Designing an antibody against a lytic transglycosylase domain-containing protein

Target sequence: MVVAASAQSRVPERLTYAMVRAESAGDPTALSRTGAMGLMQLMPQTARAYRVDDPYDPWQNLVGGTRYLHDLLARYHGNVTLAVAAYNAGPRAVDRYRGIPPFTETRAYVSRVLRDLGS

Starting antibody Fv, with each chain numbered sequentially: VH: QVQLQQSGTELMRPGASVKISCKAFGYTFTKYKMNWMKQRPGQGLDWIGYILLSTGKTTNNRKFKGKATLTVDRSSSTAYMELSSLTSEDSAVYYCARQYIPTVIIDYWGQGTLVTVSA VL: DIVLTQSPTYLAVSLGQRATISCRASESIQIFNIIFVHWYQQKPGQPPKLLIYRASNLASGIPARFSGSGSRTDFTLTINPVETDDVATYYCQQSLNPPYTFGSGTKLEIK

Co-folded model of the target and the binder:
């Protein structure tokens, strides 16, 4: 599942696993206080942009989330740290601060994902 | 209290079309998706697809592409499935079944609709 | 598509004994510790009824003599003790990846 979506969207499968663990711990029913949905915690606007009709469907969520991740990786020229930061904080914030935004949540998120990747 | 009432038995000729209804009672219709299943006599269950009752968006099993069309009338809390170009292979019991949108669990089924296609 | 293989196809069990039904998936239907297999009971002329969700969670109103276990690709429904009301066909179902698929069923009989 995760391997197939990662291959289809051309993102590293280890990165996808790390992000699913950080976002939902594999719970496809996850709903955040701010409205993020499913395995990769897609916000409604992200789900619409990537044509995710059912963000609680595990496959649809993974395909949408990995496609978004792919586009962020392309935007930041393969820089995983910046792409991961942008996934959490939005690319506008990463662009504005020219790096990881000074948000406690975003810094913690990036640290968790990068630590998981290095294990 | 929770009820899914399906339309009655359909006796059909080859080449015709039939539209099966599934009317919901006792819960908030648009918080759910509606699944449809086919069961031939003495055989297992085939998943046809589901429809998001709030938006009308569908996820379909490719096995039934061009055969089954899922629709919804929100004002009457009724989901529909239309079977086209009927053959004897379409003779089966068809079930609607609800699924709470933030979950992966089908928790309540309609009573079933028998469709018989005479050669 | 994820294929679910149930065994046995037919199971005859004495009243008061344990029945064990197996479901094997063609690929893992688990993400980390979240499992996407469910069990249904179907009596003749009736729709399926949910028994167990996410491998091991008892559905509302289902007696505690029904239980489920397993991980990754291998799952088990257990009925202990078997009662006359349990004569039915049992199906496993996966909800990880569309198309959602069902096992071929296990018919439980009292011998």
């Amino acid at each position: 599942m995760v391997v197939a979506a990662s291959a289809q969207s051309r993102v590293p499968e280890r990165l996808t696993y790390a992000m699913v663990r950080a976002e939902s711990a594999g719970d496809p029913t996850a709903l955040s206080r701010t409205g993020a949905m499913g395995l990769m915690q897609l916000m409604p606007q992200t789900a619409r942009a990537y044509r995710v009709d059912d963000p609680y469907d595990p496959w649809q969520n993974l395909v949408g989330g990995t496609r978004y991740l792919h586009d962020l990786l392309a935007r930041y020229h393969g820089n995983v740290t910046l792409a991961v930061a942008a996934y959490n904080a939005g690319p506008r914030a990463v662009d504005r601060y020219r790096g990881i935004p000074p948000f406690t949540e975003t810094r913690a998120y990036v640290s968790r994902v990068l630590r998981d990747l290095g294990s | 209290q929770v009820q899914l009432q399906q339309s009655g038995t359909e006796l059909m000729r080859p080449g015709a079309s039939v539209k099966i209804s599934c009317k919901a009672f006792g819960y908030t219709f648009t918080k759910y998706k509606m699944n449809w299943m086919k069961q031939r006599p003495g055989q297992g269950l085939d998943w046809i697809g589901y429809i998001l009752l709030s938006t009308g968006k569908t996820t379909n099993n490719r096995k039934f592409k061009g055969k089954a069309t899922l629709t919804v009338d929100r004002s009457s809390s009724t989901a529909y499935m239309e079977l086209s170009s009927l053959t004897s292979e379409d003779s089966a019991v068809y079930y609607c079944a609800r699924q709470y949108i933030p979950t992966v669990i089908i928790d309540y089924w309609g009573q079933g609709t028998l469709v018989t296609v005479s050669a | 598509d994820i294929v679910l293989t149930q065994s046995p196809t037919y199971l005859a069990v004495s009243l008061g004994q344990r029945a064990t039904i197996s479901c094997r998936a063609s690929e893992s239907i688990q993400i980390f510790n979240i499992i996407f297999v469910h069990w249904y009971q179907q009596k003749p002329g009736q729709p399926p009824k949910l028994l167990i969700y996410r491998a091991s969670n008892l559905a509302s109103g289902i007696p505690a003599r029904f239980s489920g276990s397993g991980s990754r690709t291998d799952f088990t429904l257990t009925i202990n003790p078997v009662e006359t009301d349990d004569v039915a066909t049992y199906y496993c179902q996966q909800s990880l990846n569309p198309p959602y698929t069902f096992g071929s069923g296990t018919k439980l009989e009292i011998k």

All structures and outcomes here are computed, with each effect judged by comparing predicted interfaces rather than by measurement.

1. What happens when heavy threonine 30 is swapped to isoleucine and heavy threonine 103 to leucine? Result: The pair is predicted to destabilize the complex greatly, and the starting design remains the current lead. Heavy Thr30 in CDR-H1 has no consistent target contact, and heavy Thr103 in CDR-H3 only grazes target Thr29. The variant cannot be placed reliably, and such sparse contacts do not explain why.

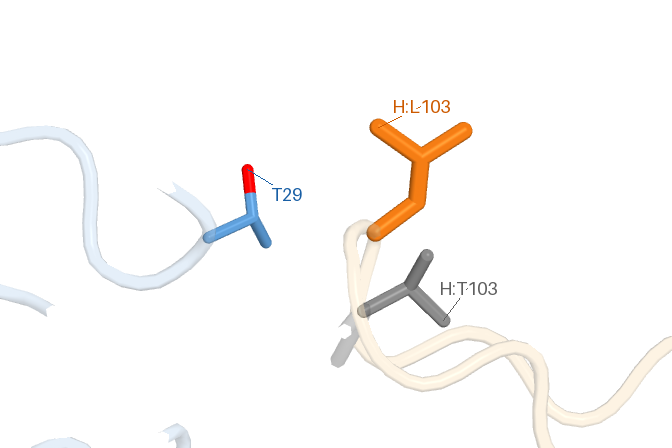
Heavy threonine 103 to leucine beside target Thr29, with the old side chain gray, the new one orange and the target blue. These views use one predicted model apiece and draw its polar contacts as dashes; the text goes by what most predictions agree on, which may be fewer bonds.

2. In CDR-L1, how do light phenylalanine 32 to lysine and light phenylalanine 36 to leucine fare? Result: This is a far poorer predicted binder, with no dependable pose. In the current lead, light Phe32 lies against target Tyr17, Val20, Arg21, Ala25 and Gly26, while light Phe36 covers target Pro28 and Pro58. A charged chain and a smaller aliphatic group probably replace these flat, nonpolar rings badly.

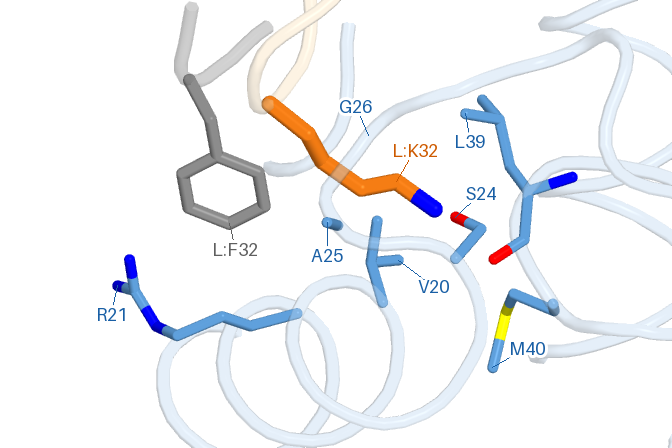
Light phenylalanine 32 to lysine, laid onto the earlier pose, near target Val20, Arg21 and Gly26.

3. What follows from heavy proline 102 to arginine with light proline 98 to lysine? Result: The swaps are predicted to stabilize the complex greatly, and both enter the current lead. Heavy Pro102 rested on target Tyr56. Arginine keeps that contact, reaches target Leu31 and hydrogen-bonds to the backbone of target Thr29. In CDR-L3, light Lys98 forms a salt bridge with target Asp57, which proline merely touched. These gains appear to outweigh losing light Tyr100's hydrogen bond to Asp57 and light Ile31's contact with target Leu39.

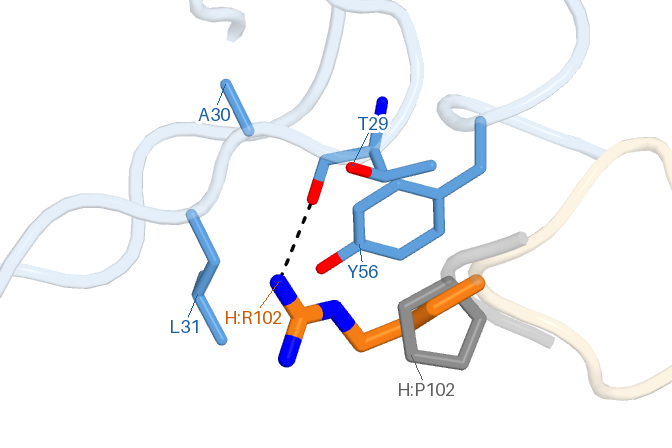
Heavy proline 102 to arginine among target Thr29, Leu31 and Tyr56.

4. How does the complex respond to heavy lysine 57 to alanine and light phenylalanine 32 to tryptophan? Result: Predicted stability falls sharply, so neither swap is kept. In CDR-H2, alanine still touches target Asp53 but offers no positive charge to that acid. Light Trp32 retains target Tyr17, Arg21 and Gly26 but loses Val20 and Ala25, and light Ile34 leaves Gly26. The larger ring may fit less snugly.

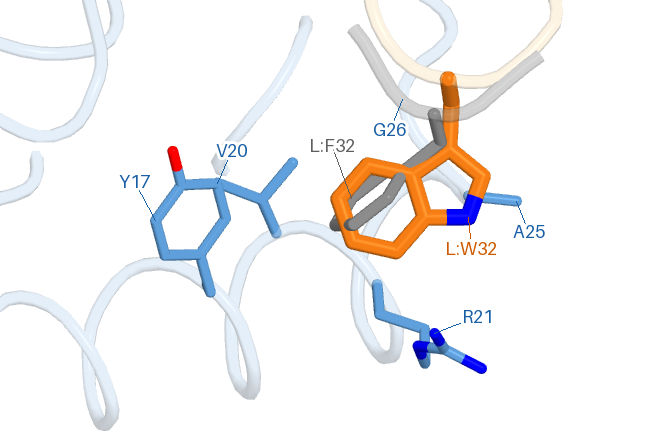
Light phenylalanine 32 to tryptophan near target Tyr17, Val20, Arg21 and Gly26.

5. Within CDR-H3, what comes of heavy isoleucine 101 to valine and heavy valine 104 to arginine? Result: The variant is a much poorer predicted binder and is set aside. In the current lead, heavy Ile101 brushes target Asp54 and Tyr56, and heavy Val104 sits against target Pro58. Arginine may be too bulky for that spot, but without a trustworthy pose the cause stays uncertain.

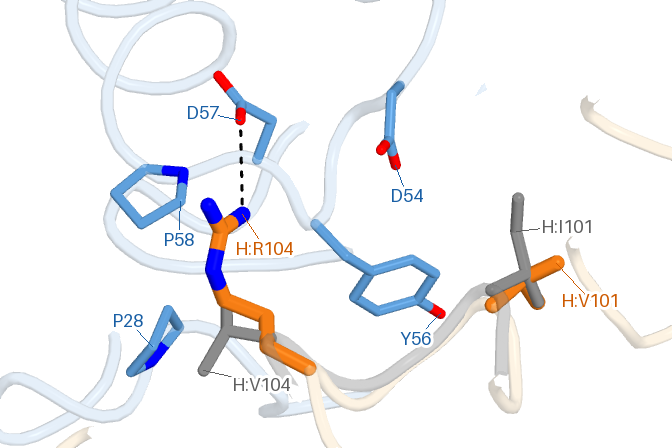
Heavy valine 104 to arginine and isoleucine 101 to valine near target Asp54, Tyr56 and Pro58.

6. What is the effect of heavy lysine 33 to tyrosine plus light lysine 98 to methionine? Result: They are predicted to destabilize the complex severely and are dropped. Heavy Lys33 in CDR-H1 forms a salt bridge with target Asp54, as light Lys98 does with target Asp57. No reliable pose emerges, plausibly because neutral replacements leave both acids without their positive partners.

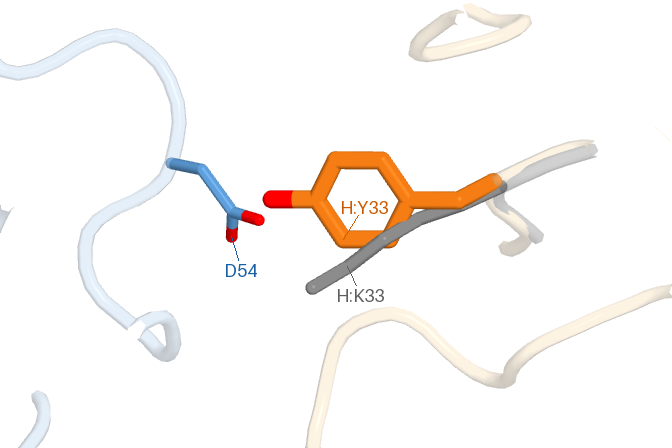
Heavy lysine 33 to tyrosine, laid onto the earlier pose, beside target Asp54.

7. What if light phenylalanine 32 to tryptophan is paired with heavy threonine 59 to methionine? Result: This is a poorer predicted binder, and the current lead stands. In CDR-H2, methionine touches target Gln60 but loses threonine's hydrogen bond to it. Light Trp32 keeps target Tyr17, Val20 and Gly26 while losing Arg21 and Ala25. Light Ile34 shifts from Gly26 to target Pro28, and heavy Val104 leaves target Pro58. Tryptophan again seems an imperfect fit, though it is not tested alone.

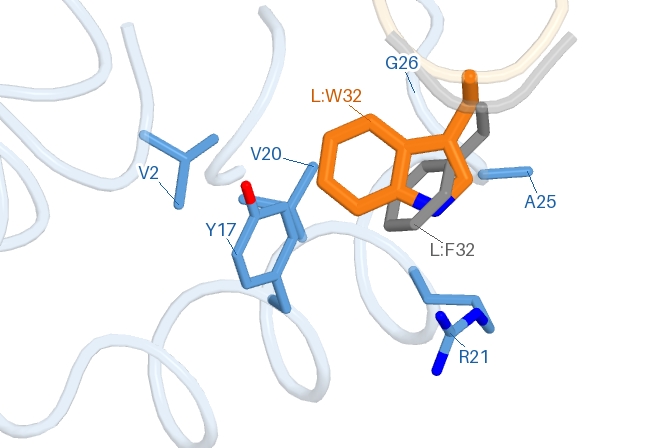
Light phenylalanine 32 to tryptophan near target Val2, Tyr17, Val20 and Gly26.

8. How do heavy valine 104 to glutamine and light isoleucine 31 to leucine affect the design? Result: Together they are predicted to stabilize the complex, and both join the current lead. Heavy Gln104 trades valine's contact with target Pro58 for a hydrogen bond to target Asp54 and packing against Tyr56. Light Leu31 in CDR-L1 settles on target Met1 and Pro58, whereas isoleucine only skimmed the surface. Light Phe32 also reaches target Val2. The new fit seems to offset the lost hydrogen bonds from heavy Tyr50 to Asp54 and heavy Thr59 to target Gln60.

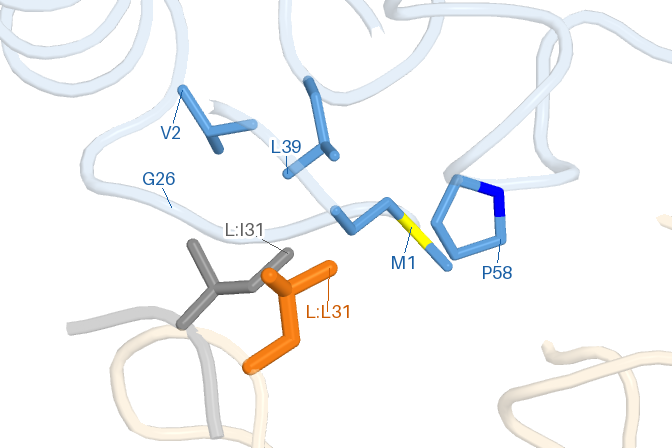
Light isoleucine 31 to leucine near target Met1, Leu39 and Pro58.

9. What does returning light leucine 31 to isoleucine do alongside light phenylalanine 32 to histidine? Result: The pair is predicted to destabilize the complex and is not adopted. Light Ile31 keeps target Pro58 but exchanges Met1 for Leu39. Light His32 loses the packing on target Val2, Tyr17 and Val20, and only grazes Ala25 and Gly26. A smaller, more polar ring probably suits these hydrophobic helix residues less well.

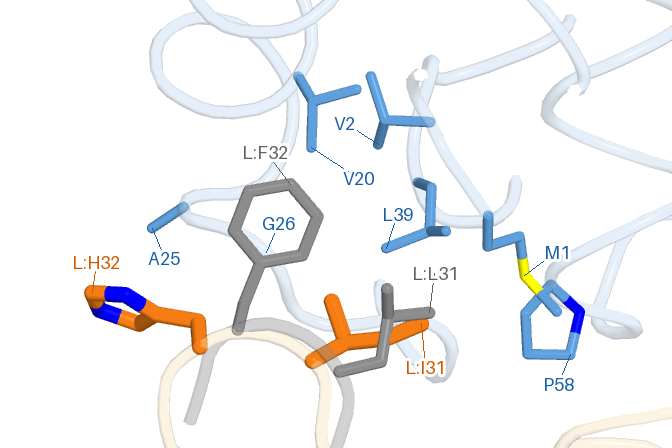
Light leucine 31 to isoleucine and phenylalanine 32 to histidine near target Met1, Val20, Gly26 and Pro58.

10. How does light leucine 31 to tyrosine fare with light phenylalanine 36 to leucine? Result: A far poorer predicted binder emerges, leaving the current lead unchanged. Light Tyr31 touches target Met1 and Val2 but gives up Pro58. Light Leu36 makes no lasting contact where phenylalanine also lay on Pro58. Uncovering that proline's nonpolar ring is a likely cost.

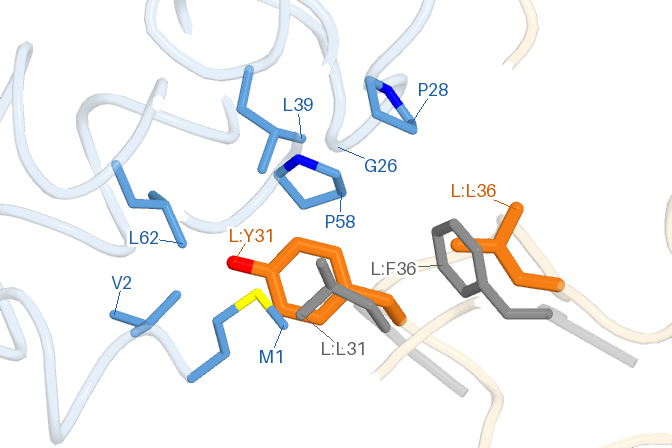
Light leucine 31 to tyrosine and phenylalanine 36 to leucine near target Met1, Val2, Pro28 and Pro58.

11. What comes of light isoleucine 34 to phenylalanine and light asparagine 97 to glutamine? Result: This is a better predicted binder, and it becomes the current lead. In CDR-L1, isoleucine rested on target Pro28 alone, while phenylalanine spreads across Gly26, Asp27 and Pro28. Light position 97 in CDR-L3 only brushes target Met1 with either residue. The broad ring against the target loop is the likelier explanation, although neither swap is isolated.

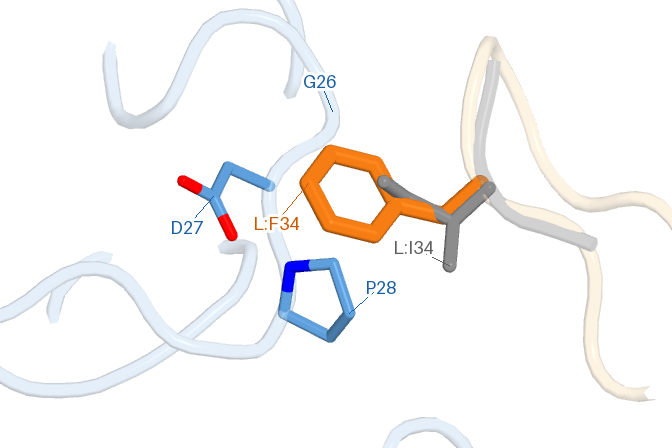
Light isoleucine 34 to phenylalanine beside target Gly26, Asp27 and Pro28.

12. What happens with heavy arginine 102 to phenylalanine and light arginine 54 to lysine? Result: The swaps are predicted to destabilize the complex and are discarded. Heavy Phe102 still lies against target Leu31 and Tyr56, but cannot donate arginine's hydrogen bond to the target Thr29 backbone. In CDR-L2, light Lys54 loses arginine's faint contact with Thr29. Packing alone seems not to replace what heavy Arg102 supplies.

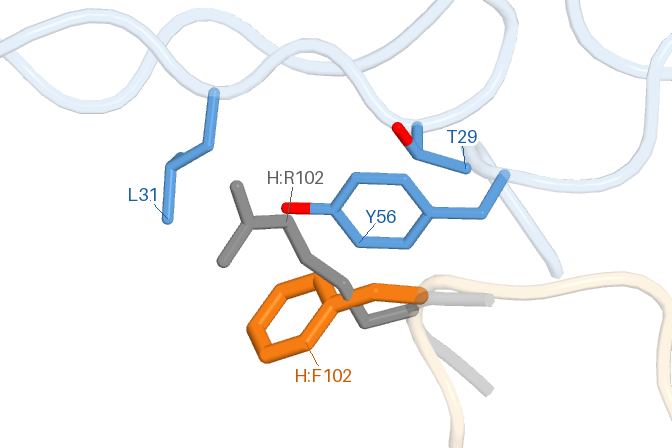
Heavy arginine 102 to phenylalanine among target Thr29, Leu31 and Tyr56.

13. How do heavy isoleucine 101 to valine and light leucine 31 to arginine compare with the current lead? Result: They make a much poorer predicted binder and are rejected. The shorter heavy Val101 only grazes target Tyr56, on which isoleucine now packs. Light Arg31 loses leucine's close fit on target Met1 and Pro58, and light Phe32 slips off target Val2. A charge probably sits badly in this nonpolar patch.

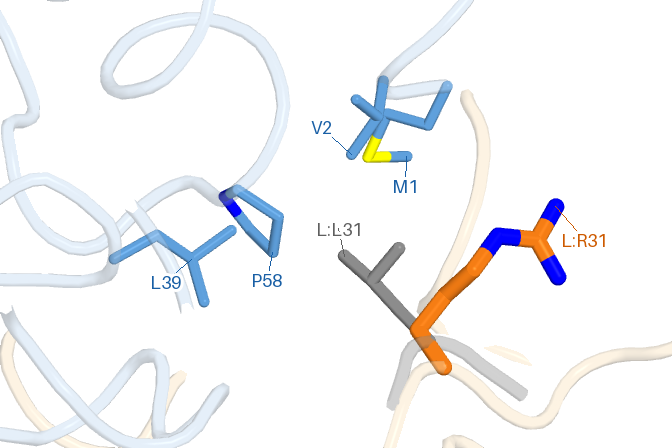
Light leucine 31 to arginine near target Met1, Val2, Leu39 and Pro58.

14. What is the outcome of heavy arginine 102 to glycine with heavy glutamine 104 to tyrosine? Result: Predicted stability drops steeply, and the current lead stays. Glycine forfeits the hydrogen bond to target Thr29 and the packing on target Leu31 and Tyr56, and may loosen CDR-H3. Heavy Tyr104 loses the bond to target Asp54, but touches Pro28, Thr29, Tyr56 and Pro58 and hydrogen-bonds to the Tyr56 backbone. Its wider reach does not rescue the pair.

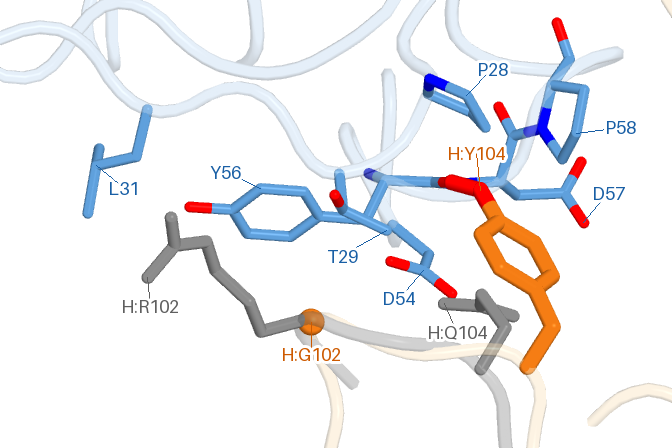
Heavy glutamine 104 to tyrosine and arginine 102 to glycine near target Pro28, Thr29, Asp54 and Tyr56.

15. What do heavy leucine 53 to proline and light phenylalanine 34 to tyrosine do? Result: Predicted binding is essentially unchanged, so the current lead is retained. Heavy position 53 in CDR-H2 has no regular target contact either way. Light Tyr34 covers the same loop as phenylalanine and adds a hydrogen bond to target Asp27. Meanwhile, heavy Lys57 loses a salt bridge with target Asp53, and heavy Tyr50 replaces heavy Gln104 in bonding to target Asp54. These shifts may cancel out.

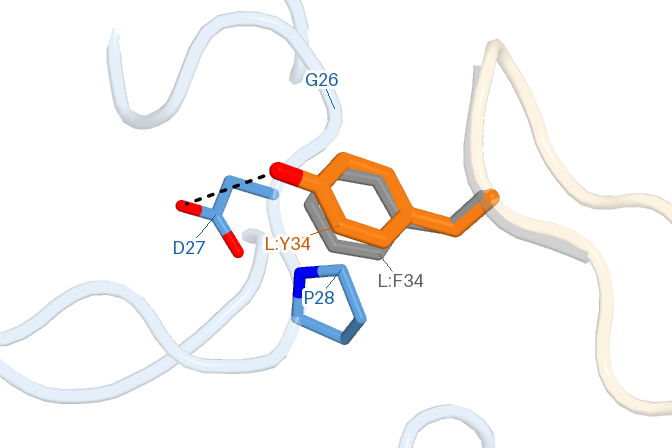
Light phenylalanine 34 to tyrosine beside target Gly26, Asp27 and Pro28.

16. What if heavy arginine 102 returns to proline and heavy glutamine 104 to valine? Result: Restoring these starting residues is predicted to destabilize the complex, so neither is kept. Heavy Pro102 retains only target Tyr56, and heavy Val104 hardly reaches it. The hydrogen bonds to target Thr29 and Asp54 disappear, as does heavy Lys57's salt bridge with target Asp53. Longer, polar side chains appear to serve this region better.

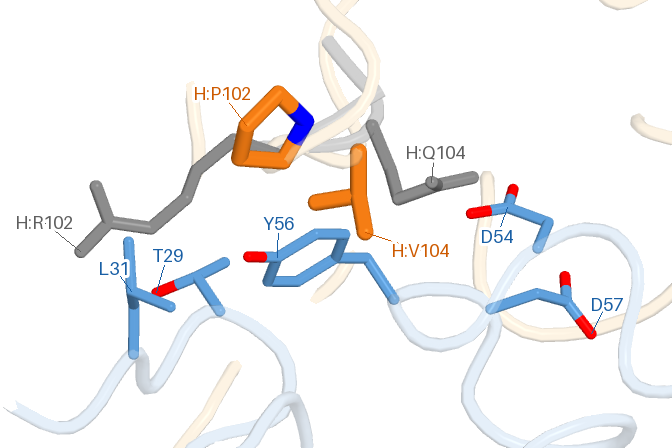
Heavy arginine 102 to proline and glutamine 104 to valine near target Thr29, Asp54 and Tyr56.

17. How does the design fare with light phenylalanine 34 to arginine and light phenylalanine 36 to methionine? Result: It is a far poorer predicted binder, and the current lead holds. Light Arg34 forms a salt bridge with target Asp27 and keeps Pro28, but leaves Gly26. Light Met36 loses phenylalanine's contacts with target Pro28 and Pro58. The new charge pair apparently cannot make up for the missing rings.

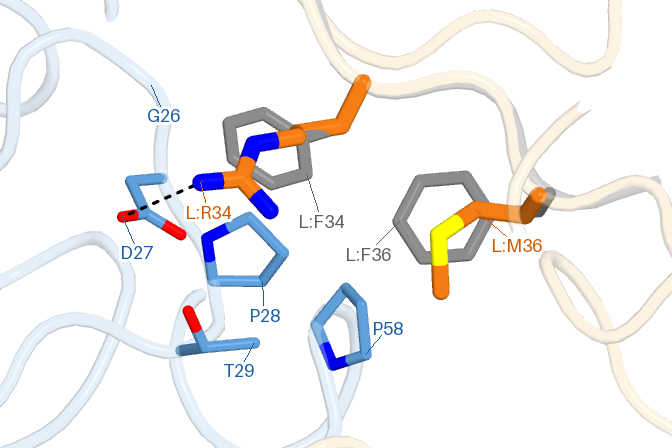
Light phenylalanine 34 to arginine and phenylalanine 36 to methionine near target Gly26, Asp27, Pro28 and Pro58.

The best design overall is variant 11, a far better predicted binder than the start, with a confidently modelled interface. It carries heavy Arg102 and Gln104, and light Leu31, Phe34, Gln97 and Lys98.

Final sequence: VH: QVQLQQSGTELMRPGASVKISCKAFGYTFTKYKMNWMKQRPGQGLDWIGYILLSTGKTTNNRKFKGKATLTVDRSSSTAYMELSSLTSEDSAVYYCARQYIRTQIIDYWGQGTLVTVSA VL: DIVLTQSPTYLAVSLGQRATISCRASESIQLFNFIFVHWYQQKPGQPPKLLIYRASNLASGIPARFSGSGSRTDFTLTINPVETDDVATYYCQQSLQKPYTFGSGTKLEIK

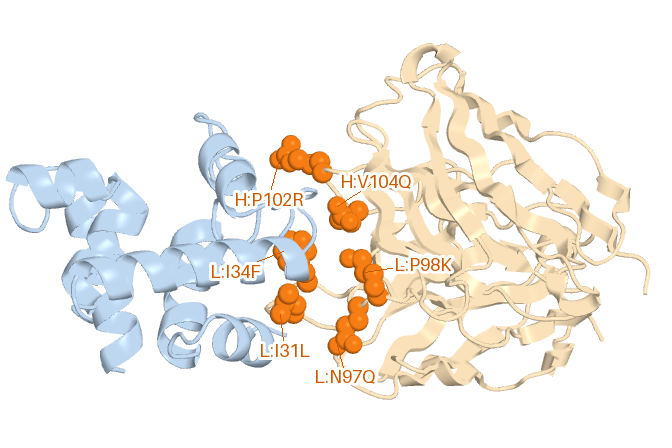
The whole final complex, with the target pale blue, the binder pale orange and side chains that differ from the start as orange spheres.

What does this target want from a binder? Since the swaps come in pairs, individual preferences are inferences. The predictions favor a nonpolar CDR-L1: light Leu31 on target Met1 and Pro58, light Phe32 on target Val2, Tyr17, Val20 and Gly26, and light Phe36 on target Pro28 and Pro58. At light position 34, phenylalanine or tyrosine suits the target loop from Gly26 to Pro28.

Opposite the target's acidic loop, the predictions favor lysines, with heavy Lys33 facing Asp54, light Lys98 facing Asp57 and, less certainly, heavy Lys57 facing Asp53. In CDR-H3, heavy Ile101, Arg102 and Gln104 gather around target Tyr56, with arginine also hydrogen-bonding to the target Thr29 backbone and glutamine to Asp54.

The predictions argue against putting positive charge at light positions 31, 32 or 34, changing the ring at light 32, or removing the ring at light 36. They also disfavor neutralizing the interface lysines, shortening heavy Ile101 and replacing heavy Arg102 with a side chain that cannot donate a hydrogen bond.